A glutamate on one helix of the target, a response regulator receiver domain from Pseudomonadaceae, sits amid the arginines, tyrosine and leucines of a nanobody that binds there in the model. The structures and binding effects described here all come from prediction, and none from experiment.

Target sequence: MKKVLLIDDDDDILIEVQEVISGLGFACYCAASVDAAIGEVKMHPDLDLIISDLRLPDQSGLRLLQLLAAENTSARSIPVIITSGHADRDDVVNLFRNGAVDFLPKPIHYEHLVALLGKMFPTHQMT

Starting nanobody: DVQLQASGGGSVQAGGSLRLSCVASQNIVEKGLMGWYRQVPGSQRERVALIVGRIKIYAGSVEGRFTISRDNAKNSIYLQMNNLKPEDSAVYYCRALGGRSYWGQGTQVTVSS

A model of the two together, with the target as the first chain:
Amino acid sequence: MKKVLLIDDDDDILIEVQEVISGLGFACYCAASVDAAIGEVKMHPDLDLIISDLRLPDQSGLRLLQLLAAENTSARSIPVIITSGHADRDDVVNLFRNGAVDFLPKPIHYEHLVALLGKMFPTHQMT
Amino acid sequence: DVQLQASGGGSVQAGGSLRLSCVASQNIVEKGLMGWYRQVPGSQRERVALIVGRIKIYAGSVEGRFTISRDNAKNSIYLQMNNLKPEDSAVYYCRALGGRSYWGQGTQVTVSS
């Protein structure tokens, strides 16, 4: 079973997106801050994907990318997708420079999310 | 606030069919995440089917037998349940997620062998 960490400080987004990801057969963990997300990464070294909001209450998703890149563990290899409602072109370029593998603008289009998960995990049976 | 009204439950023999309906009080069905859940006494509610946009997601135990659908003109979702089994007996609930999570009242489905 593939494992996803979803990071967003909006409880409604967490509930909605987690319901879809879990319905597709993924284990979905949630965090509401960068600090909580780092705790989840340490507790789940086998995470297969992180999906993170850019703006979080304690720090930015950009800072999360930098913290993961500085890890001396397998956590630096976990792919990260960034979501945001207010990213411009320069923000997106900066995210990719800091190691993001993709970007999902808000509101999340679930056809796009399903296609991304299928591309990243082609052997996963989405149910 | 969204109000959901589920209907269409009843008693059938194994192998039979039922169609559940859920009507929303506001225009949330077209673009919202909607779903059907079921609960047997003493257990947690389990996800049966979800619909969002063109994406339909089913629990493995019902895939191929159940179909979720949407009628935007009637502000409704449906669950067509075919080839029913005794283990499908439960109270079925519809749910809408649109800023908040909204639940309908349950409708009982009873499948006898």

Numbering is sequential along each chain rather than by an antibody scheme. The glutamate is the target's Glu19. It forms salt bridges with the binder's Arg47 and Arg95, accepts a hydrogen bond from Tyr37, and lies against Leu33 and Leu50. The binder's CDR2 reaches the target's Gly23 and Leu24 and a second helix bearing Tyr110, Glu111 and Val114, while CDR3 meets Ile15 and Glu16. Each mutant is made from the reference, the best design up to that point, and compared with it.

## Position 33 in CDR1

L33I is predicted to be neutral. The binder's leucine lies against the target's Glu16, Glu19 and Val20. Isoleucine, which branches closer to the backbone, keeps Glu16 and trades the others for Tyr110. The exchange appears even, and the starting design remains the reference.

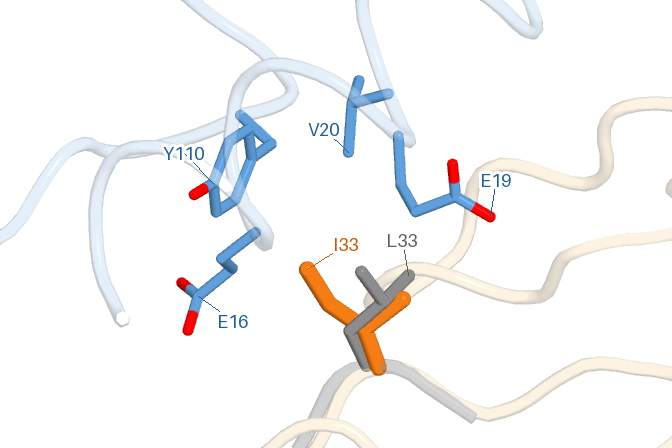
L33I near Glu16, Glu19, Val20 and Tyr110, with the old side chain in gray, the new one in orange and target residues in blue. Only one of the repeated predictions is pictured each time, with dashes for its possible hydrogen bonds; some don't hold up in repeat predictions, and the text doesn't count them.

## Positions 33 and 53

With L33I and G53E together, the modelled interaction gets stronger. Ile33 behaves as before. In CDR2, Gly53 only grazes the target's Glu111, whereas glutamate rests against His109, Tyr110 and Glu111 and hydrogen-bonds to the backbone of the latter two. Backbone NH groups near the start of a helix are good partners for a carboxylate, which may outweigh repulsion from Glu111. Since L33I alone is neutral, the gain probably comes from G53E. Both substitutions enter the reference.

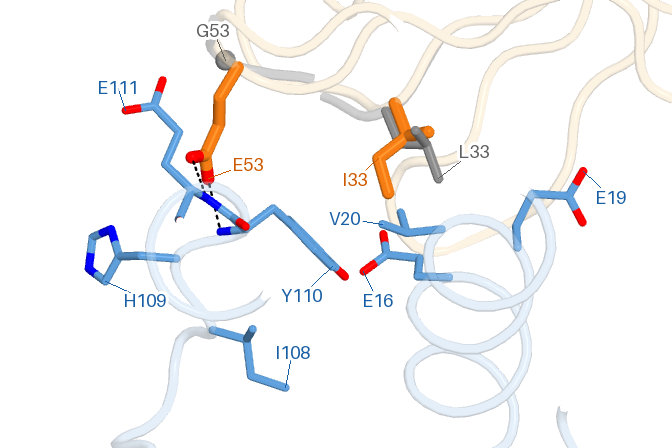
G53E and L33I with the target's Glu16, Glu19, Val20 and Ile108 through Glu111.

## Position 52 in CDR2

V52M is predicted to weaken binding greatly. Valine sits against the target's Tyr110, and methionine keeps that contact while extending to Val20. Added contact does not explain a loss, though the longer chain may crowd a tight space. Valine stays.

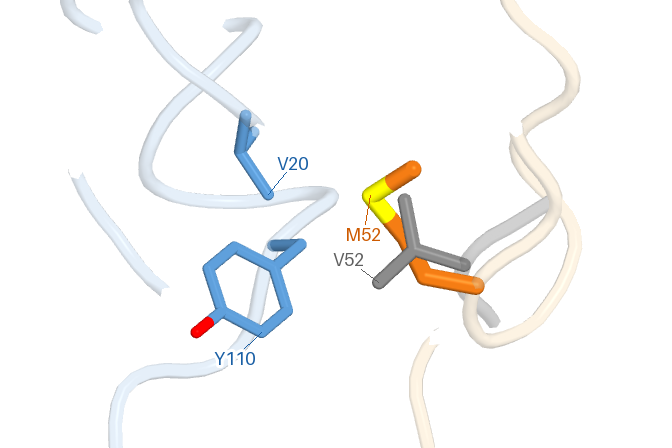
V52M beside the target's Val20 and Tyr110.

## Position 57 in CDR2

Predicted affinity falls with I57L. Both isomers cover the target's Gly23 and Leu24, but the binder's Arg47 loses Gly23, Glu53 loses His109 and Ile55 loses Tyr110, while Val52 gains Val20. The altered branching seems to shift how CDR2 sits, and isoleucine is kept.

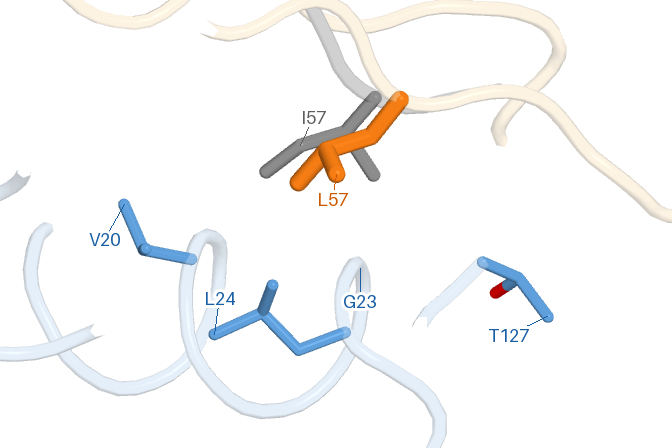
I57L with the target's Val20, Gly23, Leu24 and Thr127.

## Position 54 in CDR2

R54N leaves predicted affinity about unchanged. Arginine forms a salt bridge with the target's Glu111. Asparagine substitutes a neutral hydrogen bond and preserves the backbone bond to the same residue. The positive charge appears dispensable, but with no gain the reference keeps Arg54.

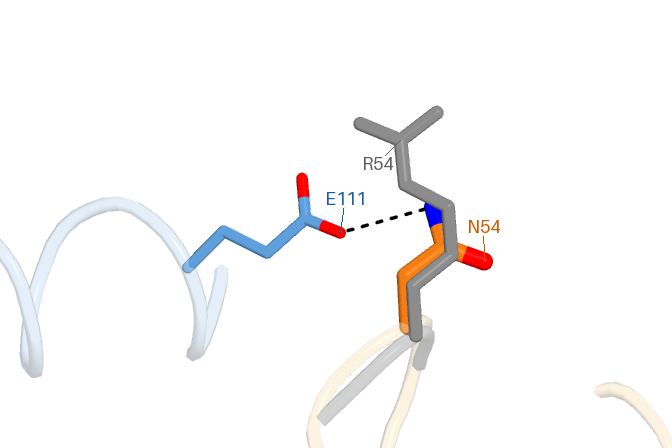
R54N next to the target's Glu111.

## An amide at position 53

E53Q is predicted to be deleterious. Glutamine has nearly the shape of glutamate and removes the repulsion from the target's Glu111, yet it loses the hydrogen bonds to the backbone of Tyr110 and Glu111 and only skims the surface. The binder's Arg54 also loses its backbone bond. This suggests that the carboxylate itself matters, and Glu53 is retained.

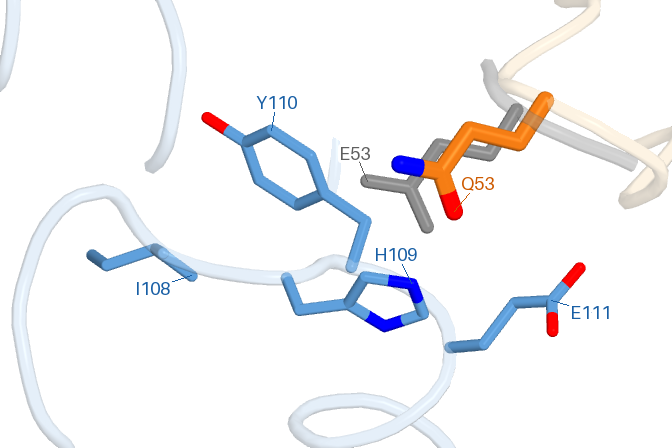
E53Q with the target's Ile108, His109, Tyr110 and Glu111.

## A hydroxyl at position 53

The E53S mutant is expected to be a weaker binder. Serine touches and hydrogen-bonds to the target's Glu111, but seems too short to replace glutamate's contacts with His109 and Tyr110. The binder's Arg54 and Ile55 lose contacts too. The reference is unchanged.

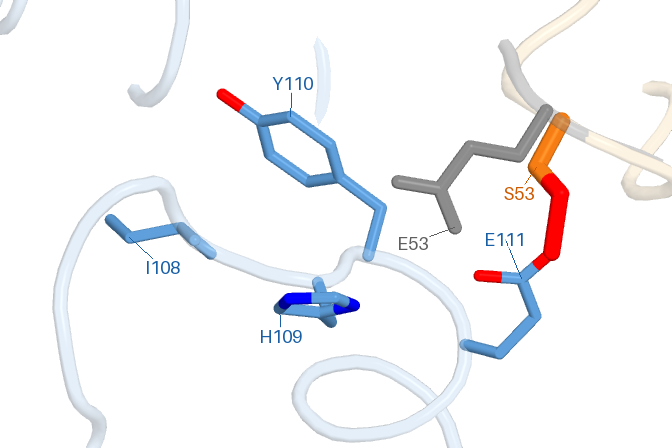
E53S with the target's Ile108 through Glu111.

## Position 98 in CDR3

G98L is predicted to strengthen binding. Leucine, like the glycine before it, hardly reaches the target's Glu16. The differences lie nearby, where the binder's Leu97 settles against Ile15 and Glu16, and Ile33 against Val20. Replacing a flexible glycine may steady the loop and so position its neighbors. This mutant becomes the reference.

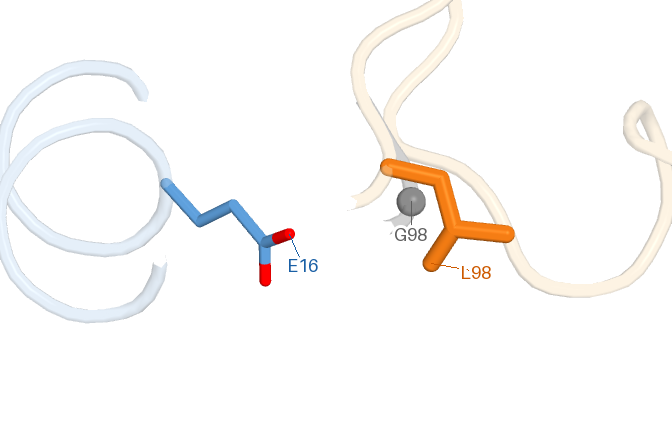
G98L near the target's Glu16.

## Position 99 in CDR3

With G99Y, the modelled interaction gets much weaker. Tyrosine keeps glycine's backbone hydrogen bond to the target's Glu16 and adds contact with Asp12, so the contacts offer no clear cause. The loop may need a conformation here that glycine adopts more easily. Gly99 remains.

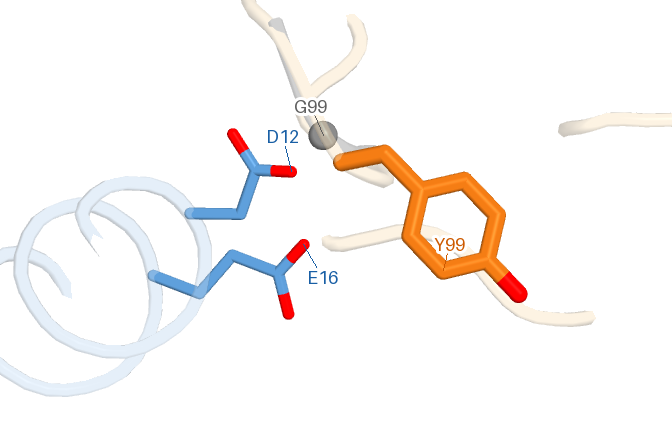
G99Y with the target's Asp12 and Glu16.

## Positions 32, 55 and 98

Combining G32A, I55V and L98R raises predicted affinity. Position 32 in CDR1 makes no lasting target contact with either side chain. Val55 covers the target's Tyr110, Glu111 and Val114 just as isoleucine does, and Arg98, like leucine, only brushes Glu16. Alanine might stiffen CDR1, and arginine might suit the acidic surface, but the contacts do not account for the gain and no single substitution can be credited. All three pass into the reference.

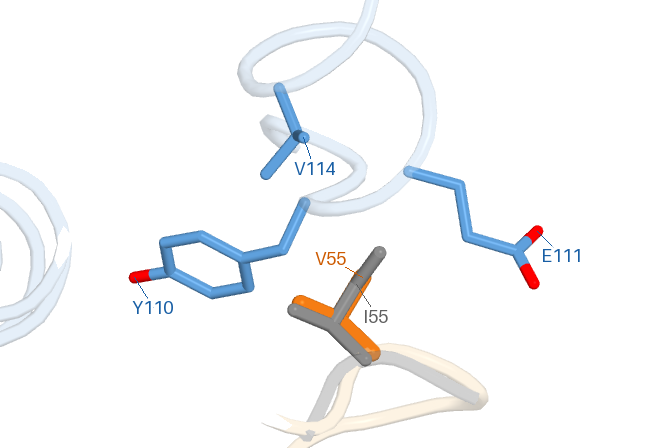
I55V with the target's Tyr110, Glu111 and Val114.

## An aromatic ring at position 52

V52W is predicted to be strongly deleterious. Valine fits against the target's Tyr110, but with tryptophan the binder cannot be placed reliably. Taken with the methionine result, this suggests little room for a larger side chain. Val52 is kept.

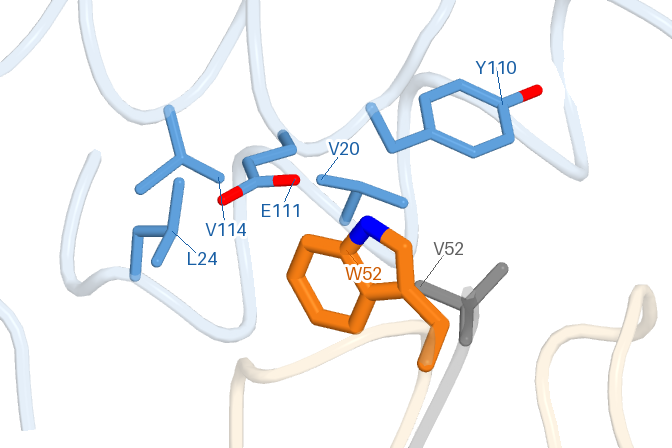
V52W among the target's Val20, Leu24, Tyr110, Glu111 and Val114.

## Position 95 in CDR3

R95A is predicted to weaken binding. Alanine cannot replace the salt bridge to the target's Glu19 and makes no persistent contact. The binder's Leu97 also comes away from Ile15 and Glu16, so the arginine probably both balances charge and holds CDR3 in place. It stays in the reference.

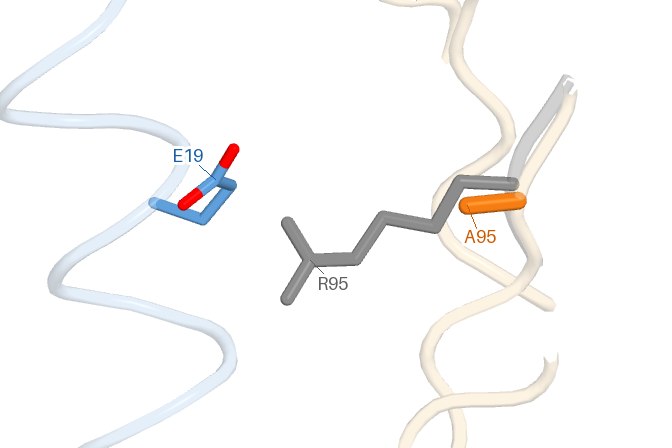
R95A opposite the target's Glu19.

## Position 58 in CDR2

The predicted effect of Y58V is neutral. Tyrosine and valine both make only glancing contact with Thr127, the last residue of the target chain. The ring appears to contribute little to the interface, and the reference stands.

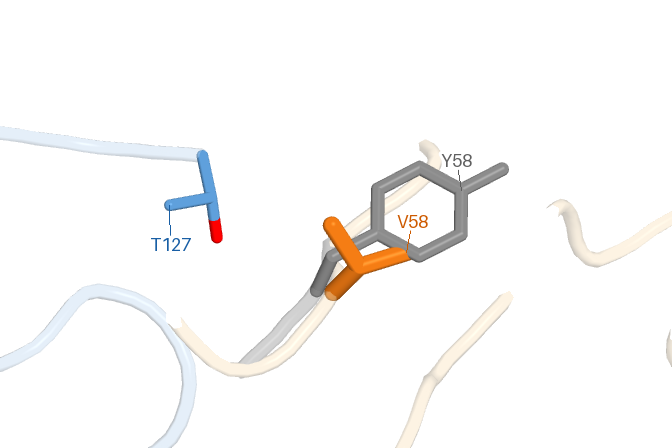
Y58V near the target's Thr127.

## Positions 53, 54 and 57

Predicted affinity falls sharply with E53F, R54Y and I57K, and the model finds no dependable arrangement for the complex. The substitutions remove the carboxylate that binds the target's backbone, the salt bridge to Glu111 and the nonpolar cover over Gly23 and Leu24. Their separate effects cannot be resolved, and none is carried forward.

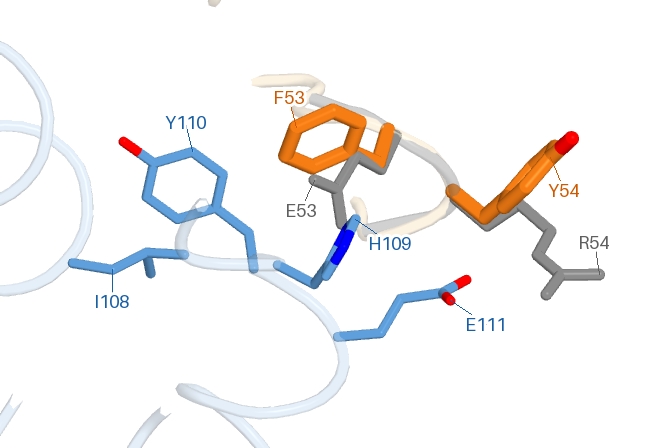
E53F and R54Y, superimposed on the reference pose, with the target's Ile108 through Glu111.

## Positions 58 and 97

The mutant carrying Y58D and L97I is expected to be a much weaker binder. Aspartate, like tyrosine, scarcely meets the target's Thr127. Isoleucine keeps leucine's contacts with Glu16 and Glu19 but loses Ile15. Either that lost hydrophobic contact or the added negative charge near an acidic target could be responsible. Both substitutions are dropped.

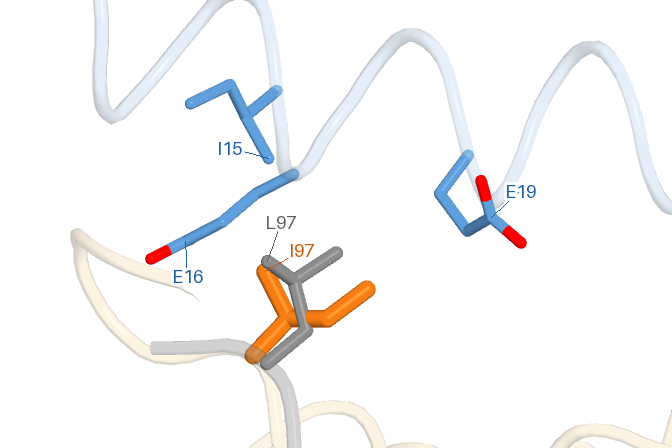
L97I with the target's Ile15, Glu16 and Glu19.

## Lysine at position 54

R54K makes no appreciable difference to predicted binding. Lysine still lies against the target's Glu111 but lacks arginine's salt bridge. As with asparagine, the ion pair seems to be worth little, perhaps because water competes for it. Arg54 remains.

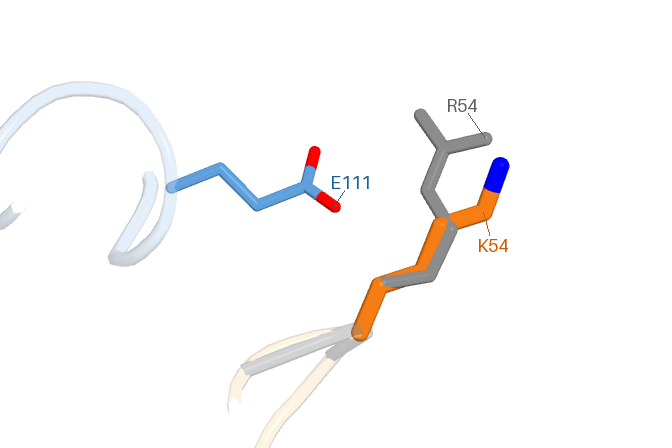
R54K beside the target's Glu111.

## Valine at position 57

The modelled interaction gets weaker with I57V. Valine touches the target's Gly23 and Leu24, as isoleucine does, but with one carbon fewer it may fill the space less well. Since leucine also falls short, both length and branching appear to matter. Ile57 is retained.

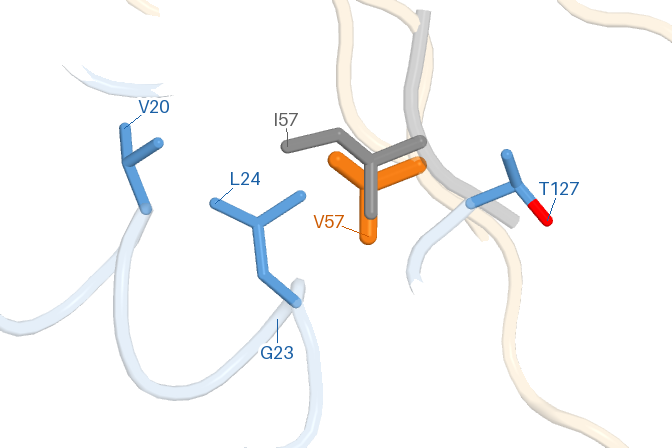
I57V with the target's Val20, Gly23, Leu24 and Thr127.

## Positions 50, 53 and 95

Together, L50Y, E53V and R95K are predicted to weaken binding severely, leaving the binder's placement uncertain. Leu50 and Arg95 both engage the target's Glu19, and Glu53 holds the backbone of Tyr110 and Glu111. Disturbing both regions at once is a plausible cause, though no one substitution can be blamed. The reference is unchanged.

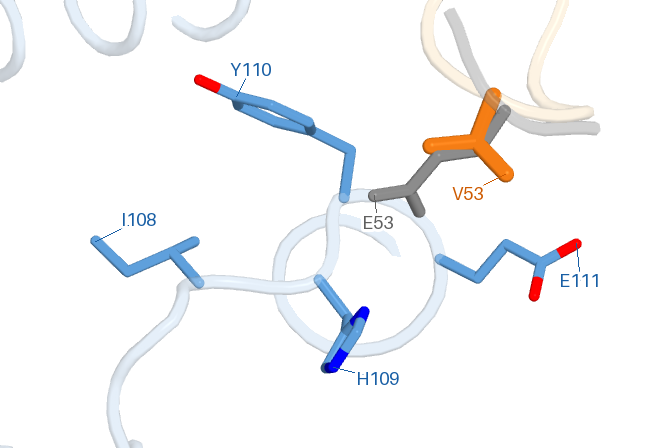
E53V, superimposed on the reference pose, with the target's Ile108 through Glu111.

## Positions 53 and 98

E53A with R98G brings a large fall in predicted affinity. Alanine loses glutamate's hydrogen bonds and its contacts with the target's His109 and Tyr110, barely reaching Glu111. Glycine, like arginine, only grazes Glu16, but may loosen CDR3 again. Earlier mutants suggest that both contribute, in unknown proportions, and neither is adopted.

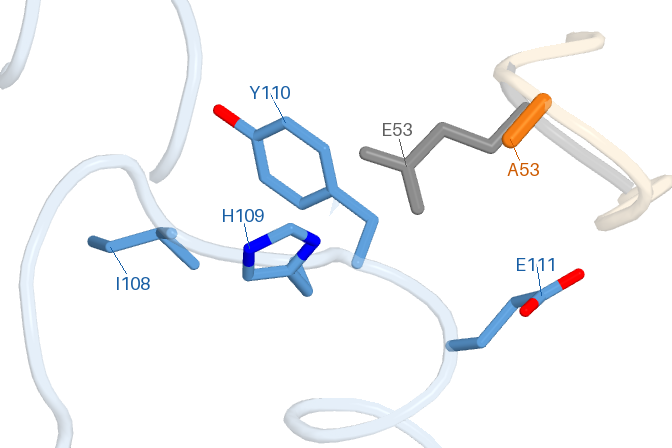
E53A with the target's Ile108 through Glu111.

## What the target asks of a binder

The best design carries G32A, L33I, G53E, I55V and G98R, and is expected to be a much stronger binder than the starting nanobody, with a confidently modelled interface.

Final nanobody: DVQLQASGGGSVQAGGSLRLSCVASQNIVEKAIMGWYRQVPGSQRERVALIVERVKIYAGSVEGRFTISRDNAKNSIYLQMNNLKPEDSAVYYCRALRGRSYWGQGTQVTVSS

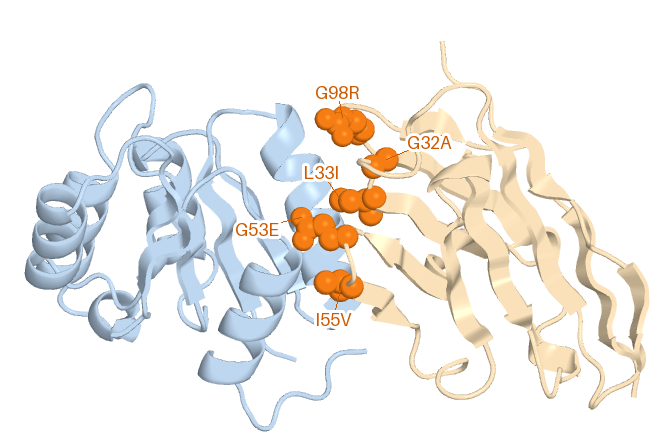
The final complex, with the target in pale blue, the binder in pale orange and side chains that differ from the start as orange spheres.

The predictions favor a binder that surrounds the target's Glu19 with positive charge and hydrogen-bond donors. Arg95 is directly supported by substitution, while Arg47 and Tyr37 make contacts whose value is untested. They also favor glutamate at binder position 53, where it can reach the backbone of the target's Tyr110 and Glu111 despite the neighboring negative charge.

Around these polar anchors, the model prefers closely fitted aliphatic side chains: Val52 against the target's Tyr110, Ile57 over Gly23 and Leu24 and, less certainly, Leu97 against Ile15. In CDR3 it favors glycine at position 99 and a residue with a side chain, leucine or arginine, at 98. Position 54 tolerates asparagine or lysine, and position 58 tolerates valine.

The changes to avoid, on these predictions, are added bulk at 52 or 99, a shorter or differently branched side chain at 57, and loss of the carboxylate at 53 or the salt bridge at 95.